Designing a minibinder for an amidohydrolase-related protein

The target is an amidohydrolase-related domain-containing protein from a bioreactor metagenome, and the sequence used may be just one domain of it.

Target sequence: MTAKVAQQYTSPATWRKVLEHYPTLRLDFAHYGKQYNPLAKPPLKALLENTITSEPWFKEIILLMQEYPNIFADFSFTGTDPRFYDQLKQYVDSIEDRQLAGTIMSRSLFGSDFTVNLSKVESYSNYLRIFEASPFSDEEIDGFARQNPMAFLRLDTPTAR

Starting binder, 63 residues: HDDVEIIIAPLPVDEDSDEDDFEEFFDRLMEIIDEIRKDRGKDVAIYIYSSDGGLGVQLLVFN

Here is the predicted structure of the unmutated complex.
């Protein structure tokens, strides 16, 4: 009961309560919603059991991206596993609705700048190396690493200056 | 010049937390968003992270 209730109240879908009042509010879902336990076993076993793109919270984020214009998700932590990028690319390439595919590509963020603390930095060079070796094109990588974060941060907006 | 201020939103973490506690959290969050936008004249975005310990929420406040 308690775990089911907590999941019900912490899932990405619960944010509709806020988004109904602020439909243009920018939201970034870290790790594409993947829960992370730093004390867990090496990620190889997790990779063999489930794909990130089949997880309920991943799917809820995609639904929100379809419904609201400023929903983002980022690769922090999950992008330290090279299979994440393979799975995301296969997922996006398989989507029949190419407008949705474009939405996902324009609202996905590479970066840890918002919330990275020193305890996460020890894998940063590996995180960057894995991202740069991902199956995405140079243009797609520039999107994730520069264009999309600039849109989320509104670095060229009057209120940011 | 600070370009981004971070405010950590306190989530209900009690095992006995219920729907009313989470509704209060979201209502309070919306009050804070309104204060930042209307009273302080600043922009805001929400950063949401998850862990085995539950949901974390930060407000990113832009000058």
């Amino acid at each position: 009961m308690t775990a089911k209730v907590a999941q019900q109240y912490t899932s990405p879908a619960t944010w509709r309560k806020v988004l109904e009042h602020y439909p243009t509010l920018r939201l970034d879902f870290a790790h594409y919603g993947k829960q992370y336990n730093p004390l867990a076993k090496p990620p190889l076993k997790a990779l063999l059991e489930n794909t990130i793109t089949s997880e309920p919270w991943f799917k809820e984020i995609i639904l929100l991206m379809q419904e609201y214009p400023n929903i983002f998700a980022d690769f922090s932590f999950t992008g330290t596993d090279p299979r994440f990028y393979d799975q995301l690319k296969q997922y996006v390439d398989s989507i029949e609705d190419r407008q949705l595919a474009g939405t996902i590509m324009s609202r996905s963020l590479f970066g840890s700048d918002f919330t990275v603390n020193l305890s996460k930095v020890e894998s940063y060079s590996n995180y960057l190396r894995i991202f740069e070796a991902s199956p995405f094109s140079d243009e797609e990588i520039d999107g994730f690493a520069r264009q999309n974060p600039m849109a989320f941060l509104r670095l060229d907006t009057p209120t940011a200056r | 010049h600070d370009d981004v201020e971070i405010i950590i939103a306190p989530l209900p973490v009690d095992e006995d937390s219920d729907e009313d506690d989470f509704e209060e959290f979201f209502d309070r969050l919306m009050e804070i968003i309104d204060e930042i936008r209307k009273d302080r004249g600043k922009d805001v975005a929400i950063y949401i992270y998850s862990s085995d310990g539950g949901l974390g929420v930060q407000l990113l406040v832009f000058n």

The site includes a helical face of the target bearing Trp15, Lys17 and Val18, followed by Tyr22 and a stretch from Arg26 to Ala30. The binder meets it with its first helix and its second and third strands. All structures and outcomes here are predictions, and none comes from measurement.

Each variant is made from and compared with the working design, the best so far. Mutated residues belong to the binder, and the partners they contact belong to the target.

Q: Strand residue Ile46 packs against Trp15, Leu25 and Leu27, and Ser50 hydrogen-bonds to the Lys34 backbone. What does Ile46Ser+Ser50Leu do?

A: Predicted affinity decreases. Ser46 keeps the backbone bonds to Arg26 and Asp28 but loses the packing. Leu50 reaches Trp57 and the Tyr36 backbone, apparently too little to offset an emptied hydrophobic pocket.

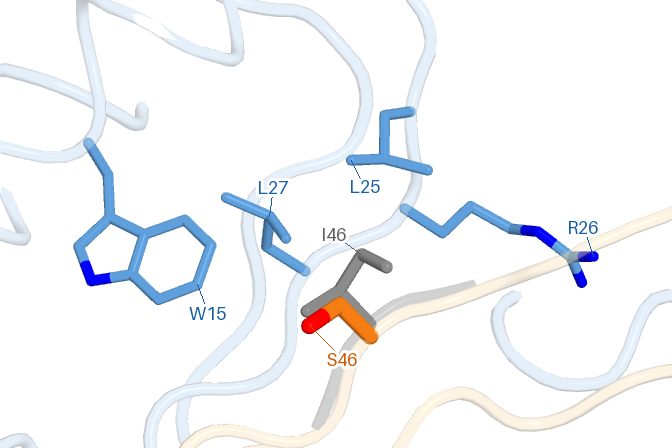
Ile46Ser beside target Trp15, Leu25, Arg26 and Leu27, with the old side chain gray, the new one orange and target residues blue. In every panel, a dashed line is a polar contact in that particular model; the text follows the consensus of the predictions, so the two can differ.

Q: Helix residue Glu23 forms a salt bridge with Lys17, while loop residue Asp52 grazes Tyr36. How does Glu23Pro+Asp52Leu fare?

A: It ranks far worse, and no reliable binding arrangement emerges. Proline removes the charge and may disrupt the helix, though Leu52 could contribute.

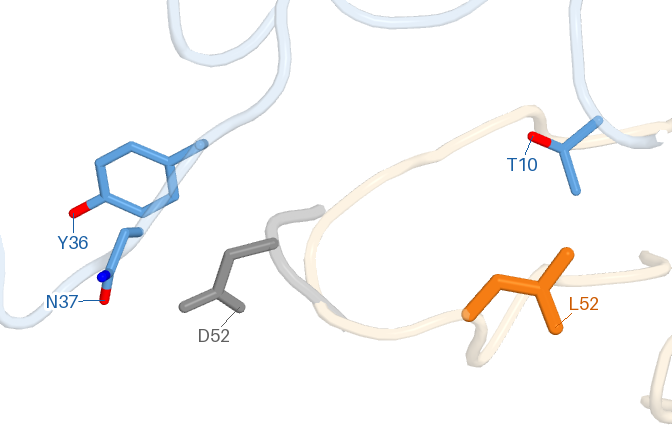
Asp52Leu, overlaid on the earlier design's pose, near target Thr10, Tyr36 and Asn37.

Q: In the second strand, Ile48 rests on Trp15, Leu27 and Phe29, and Tyr49 skims Ala30 and His31. What follows from Ile48Val+Tyr49Lys?

A: Predicted affinity is essentially unchanged. Val48 keeps the same partners and backbone bonds, and Lys49 lies against Ala30. A slightly smaller hydrophobic residue seems sufficient at 48.

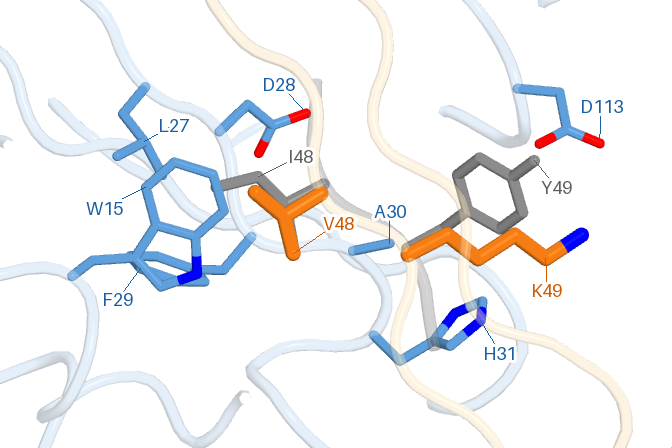
Ile48Val+Tyr49Lys among target Trp15, Leu27, Phe29, Ala30 and His31.

Q: Ile46 sits among Trp15, Leu25 and Leu27, and strand residue Ser51 has faint contact with Tyr36. What about Ile46Tyr+Ser51Pro?

A: The variant ranks much worse, with its placement uncertain. Tyrosine may overfill the pocket, or proline may distort the strand.

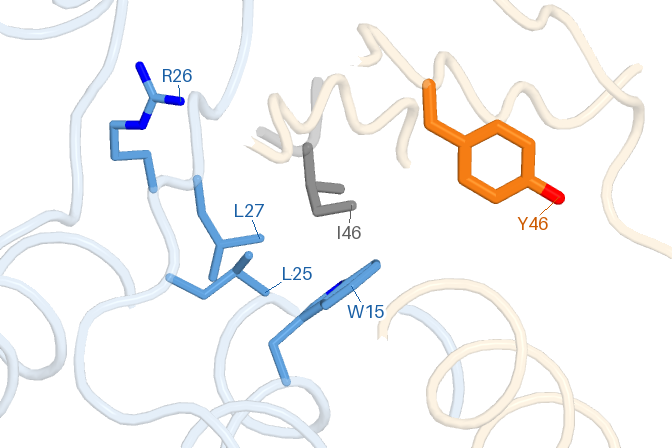
Ile46Tyr, superimposed on the earlier design's pose, with target Trp15, Leu25, Arg26 and Leu27.

Q: Helix residue Phe26 covers Thr14, Trp15, Lys17 and Val18, and strand residue Ala45 touches Arg26 and Phe152. Does Phe26Tyr+Ala45Glu change the picture?

A: It is predicted to weaken binding greatly, and the complex cannot be modelled dependably. Either the added hydroxyl or the larger, charged glutamate may fit poorly in close quarters.

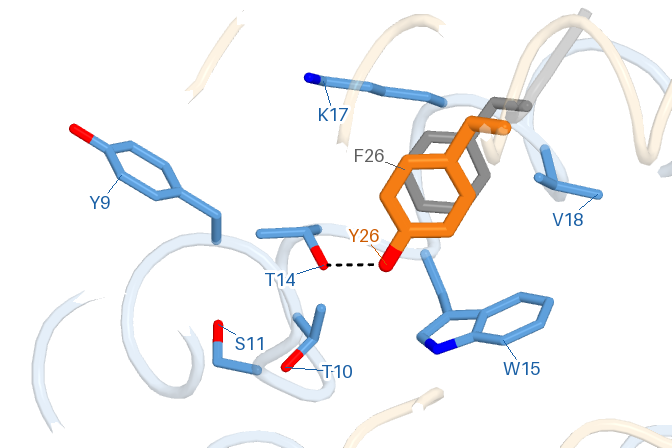
Phe26Tyr near target Thr14, Trp15, Lys17 and Val18.

Q: Phe26 occupies that same patch, and Leu55 in the third strand leans on Thr10. What comes of Phe26His+Leu55Val?

A: The ranking hardly moves. His26 still covers Thr14, Trp15 and Val18 and adds a hydrogen bond to Thr14, while Val55 retains Thr10. Binder Glu23 loses its salt bridge, so gains and losses may cancel.

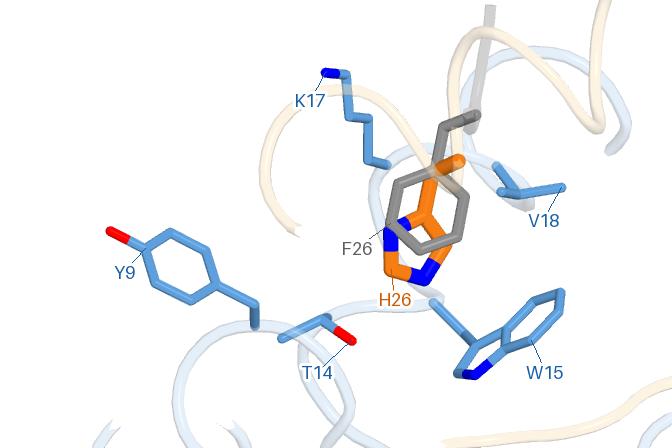
Phe26His with target Thr14, Trp15, Lys17 and Val18.

Q: Strand residue Tyr47 lies over Asp28, Ala30, Phe114 and Thr115. Ile48 contacts Trp15, Leu27 and Phe29, with backbone bonds to Asp28 and Ala30. What is the effect of Tyr47Arg+Ile48Pro?

A: Predicted affinity increases, and this becomes the working design. Arg47 forms salt bridges with Asp28 and Asp74 and a hydrogen bond to Ser76. Pro48 keeps the packing but, lacking an amide hydrogen, gives up the Asp28 backbone bond. Matching a cation to the acidic patch plausibly explains the gain, though neither mutation is tested alone.

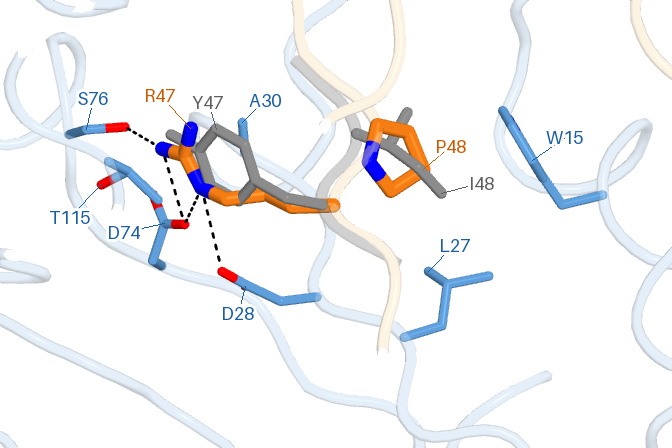
Tyr47Arg+Ile48Pro with target Trp15, Leu27, Asp28, Ala30, Asp74 and Ser76.

Q: Helix residue Arg37 brushes Tyr22 and Leu25, and strand residue Gln58 brushes Thr115. How does Arg37Leu+Gln58Arg compare?

A: The modelled interaction gets much weaker. Leu37 settles on Tyr22, but binder Asp34 no longer packs there, and Arg58 finds no lasting partner. These modest shifts hardly explain so large a drop.

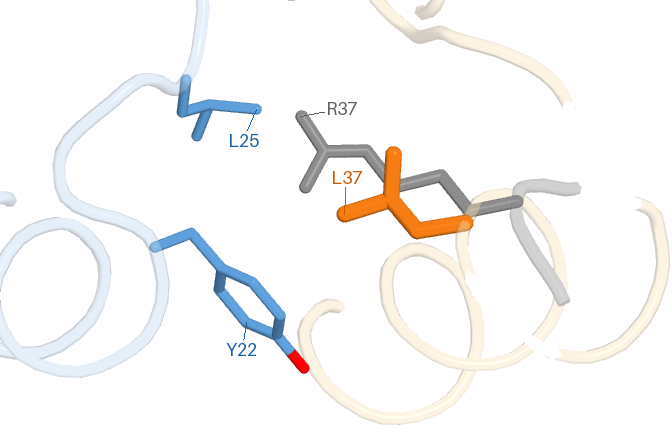
Arg37Leu beside target Tyr22 and Leu25.

Q: Loop residue Asp43 makes a salt bridge with Arg26, and Tyr49 lightly touches Ala30. What happens with Asp43Thr+Tyr49Ile?

A: This pair is expected to reduce affinity. Ile49 packs on Ala30, but Thr43 offers Arg26 only a hydrogen bond, and binder Ile46 loses Leu27. The missing negative charge is a likely cause.

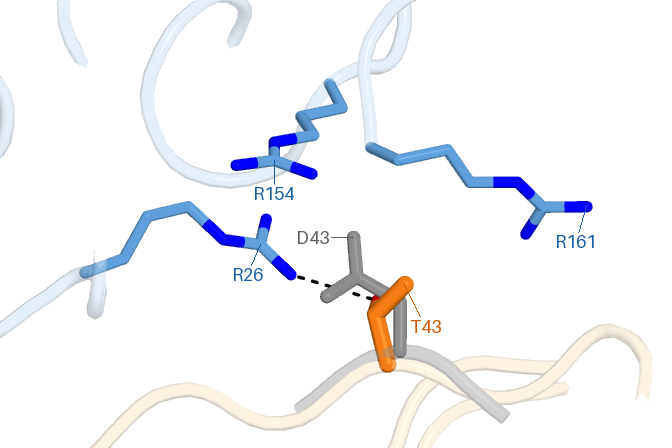
Asp43Thr near target Arg26, Arg154 and Arg161.

Q: Loop residue Glu15 shares a backbone bond with Met1, and helix residue Phe22 meets Met1 and Tyr9. Where does Glu15Asp+Phe22Leu rank?

A: It ranks about level with the working design. Asp15 loses the bond, while Leu22 packs against Gln8 and Tyr9, suggesting that an aromatic ring is optional here.

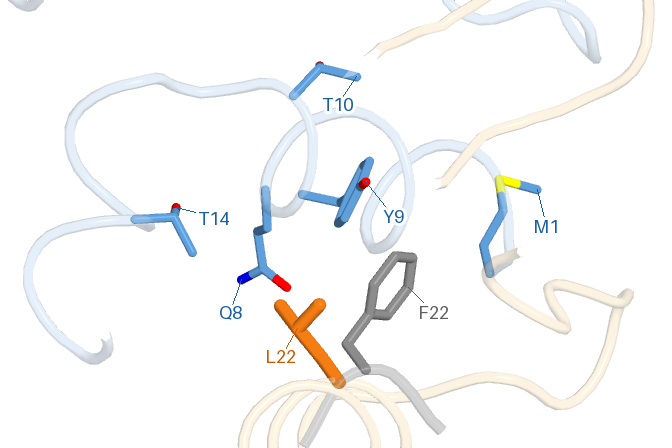
Phe22Leu with target Met1, Gln8 and Tyr9.

Q: Arg37 lies at the fringe of Tyr22 and Leu25, and Gln58 at the fringe of Thr115. What does Arg37Glu+Gln58Arg bring?

A: Predicted affinity decreases sharply. Glu37 scarcely reaches Tyr22, and Arg58 again has no stable contact. Both variants carrying Arg58 also remove Arg37, so either change could be responsible.

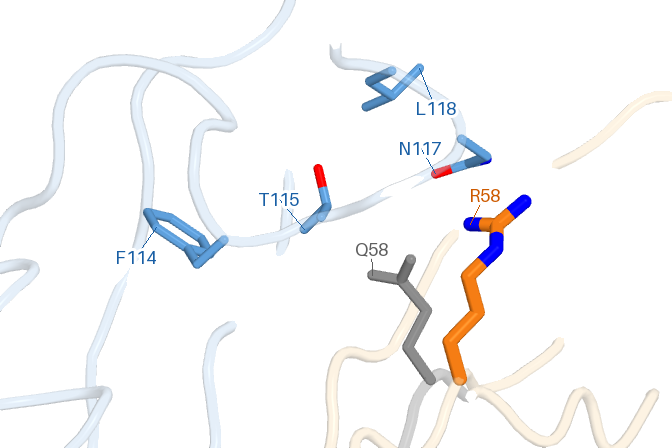
Gln58Arg near target Phe114, Thr115, Asn117 and Leu118.

Q: Loop residue Asp18 grazes Met1, and helix residue Met30 spans Lys17, Val18, His21 and Tyr22. How does Asp18Thr+Met30Ile turn out?

A: The modelled interaction gets stronger, and both mutations join the working design. Thr18 remains peripheral, Ile30 packs on just His21 and Tyr22, and binder Leu55 now reaches Trp15. The less flexible isoleucine may seat the helix better, but the contacts give no clear explanation.

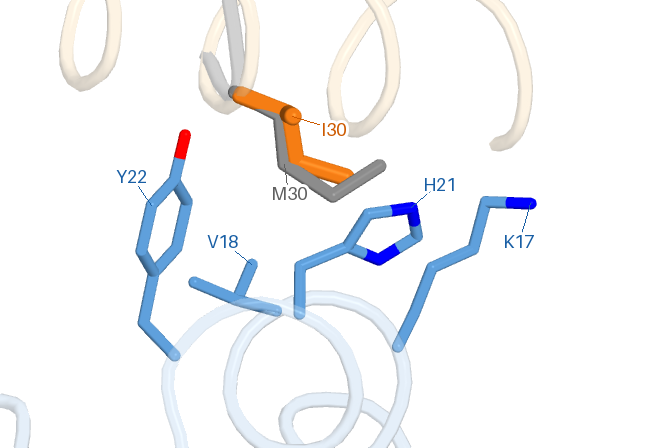
Met30Ile with target Lys17, Val18, His21 and Tyr22.

Q: Ala45 nestles against Arg26 and Phe152, and Leu55 against Thr10 and Trp15. What is predicted for Ala45Gly+Leu55Ser?

A: It ranks worse. Both new residues make only glancing contacts, probably because they offer too little nonpolar surface. Glycine may also loosen the strand.

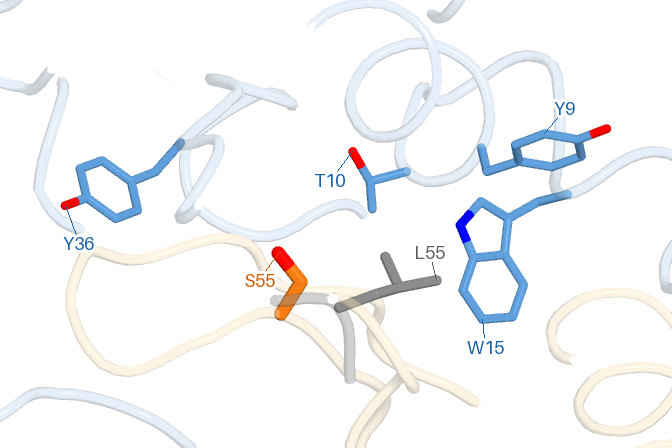
Leu55Ser near target Tyr9, Thr10, Trp15 and Tyr36.

Q: Glu15 bonds to the Met1 backbone, and Phe22 contacts Met1, Tyr9 and Thr10. What results from Glu15Ala+Phe22Trp?

A: The pair is predicted to weaken binding. Ala15 bonds to Thr2 instead, and Trp22 trades Met1 for Ala6. Binder Val13 and Ser17 lose their contacts, so the bulkier ring may displace the neighbouring loop.

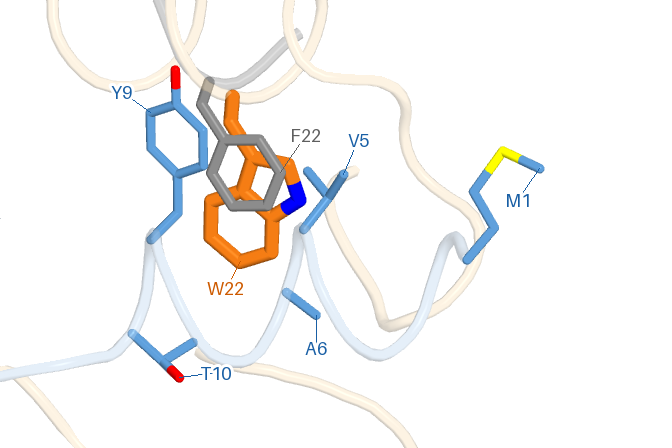
Phe22Trp with target Met1, Ala6, Tyr9 and Thr10.

Q: Loop residue Asp14 skims Met1 and Leu39, and strand residue Val44 skims Leu25 and Arg26. How does Asp14Tyr+Val44Trp perform?

A: A large loss of affinity is expected. Tyr14 stays marginal, while Trp44 packs on Leu25 and makes a backbone bond with Arg26. Binder Val13, Phe26 and Arg47 each lose a partner, hinting that the added bulk disturbs the wider fit.

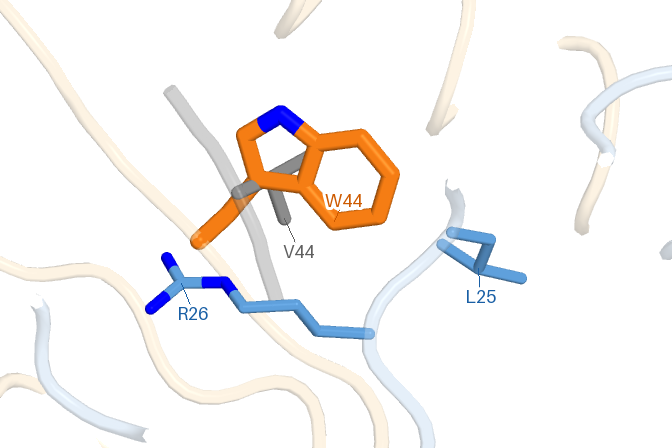
Val44Trp beside target Leu25 and Arg26.

Q: Glu15 has its backbone bond with Met1, and helix residue Ile33 rests on Tyr22. What does Glu15Asp+Ile33Lys do?

A: The variant ranks far worse, and the binder shifts on the target. Asp15 touches Thr2, and Lys33 leaves Tyr22. Since Glu15Asp was tolerated in an earlier pairing, the likelier cause is a charge replacing hydrophobic packing at 33.

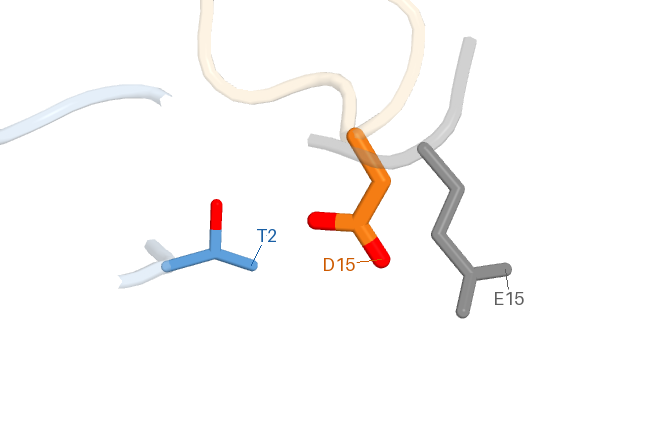
Glu15Asp near target Thr2, with the old binder overlaid on the new pose.

Q: Ile6 in the first strand touches Val116, and Glu23 pairs with Lys17. What is the outcome of Ile6Leu+Glu23Asp?

A: Predicted affinity stays about the same. Asp23 preserves the salt bridge, and Leu6 has no persistent contact, suggesting that Val116 contributes little.

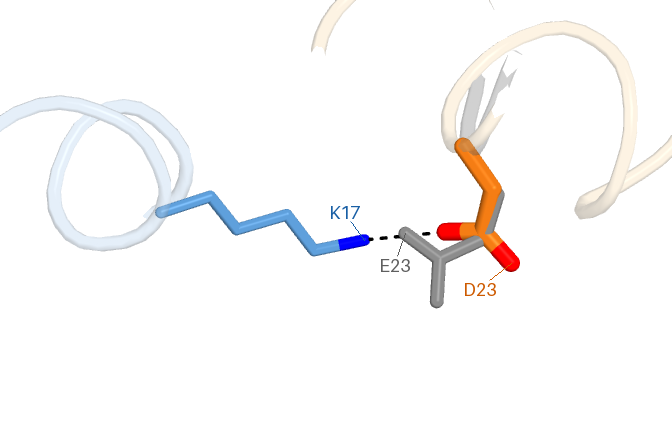
Glu23Asp beside target Lys17.

The best design overall carries Asp18Thr+Met30Ile+Tyr47Arg+Ile48Pro. It ranks far better than the start, and its interface is predicted with confidence.

Final sequence: HDDVEIIIAPLPVDEDSTEDDFEEFFDRLIEIIDEIRKDRGKDVAIRPYSSDGGLGVQLLVFN

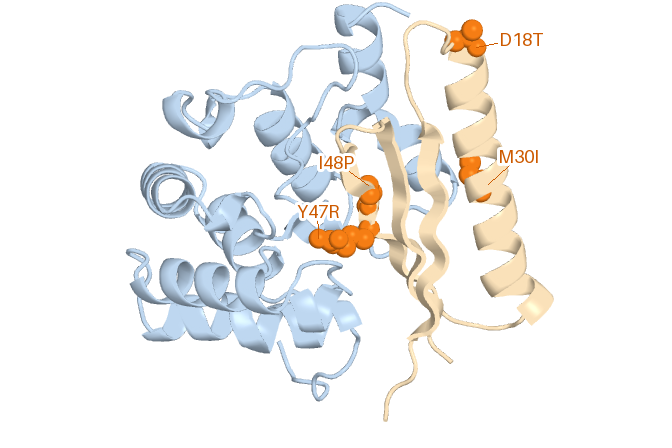
The whole final complex, with the target pale blue, the binder pale orange and side chains that differ from the start as orange spheres.

The predictions favor a hydrophobic core around target Trp15 and Leu27, supplied by binder Phe26, Ile46, Pro48 and Leu55. Isoleucine suits 46, while a compact nonpolar residue suffices at 48. Isoleucines at binder positions 30 and 33 cover target Tyr22, and phenylalanine or leucine at 22 covers target Tyr9. Around this core, the predictions favor complementary charges: binder Arg47 for target Asp28 and Asp74, binder Asp43 for target Arg26 and Arg154, and, less critically, an acid at 23 for target Lys17.

They argue against serine or tyrosine at binder position 46, serine at 55, replacing Ala45, lysine at 33, tryptophan at 22 or 44, proline at 23 or 51, and losing Arg37 while adding Arg58. Because every mutation came paired with another, these preferences remain inferences.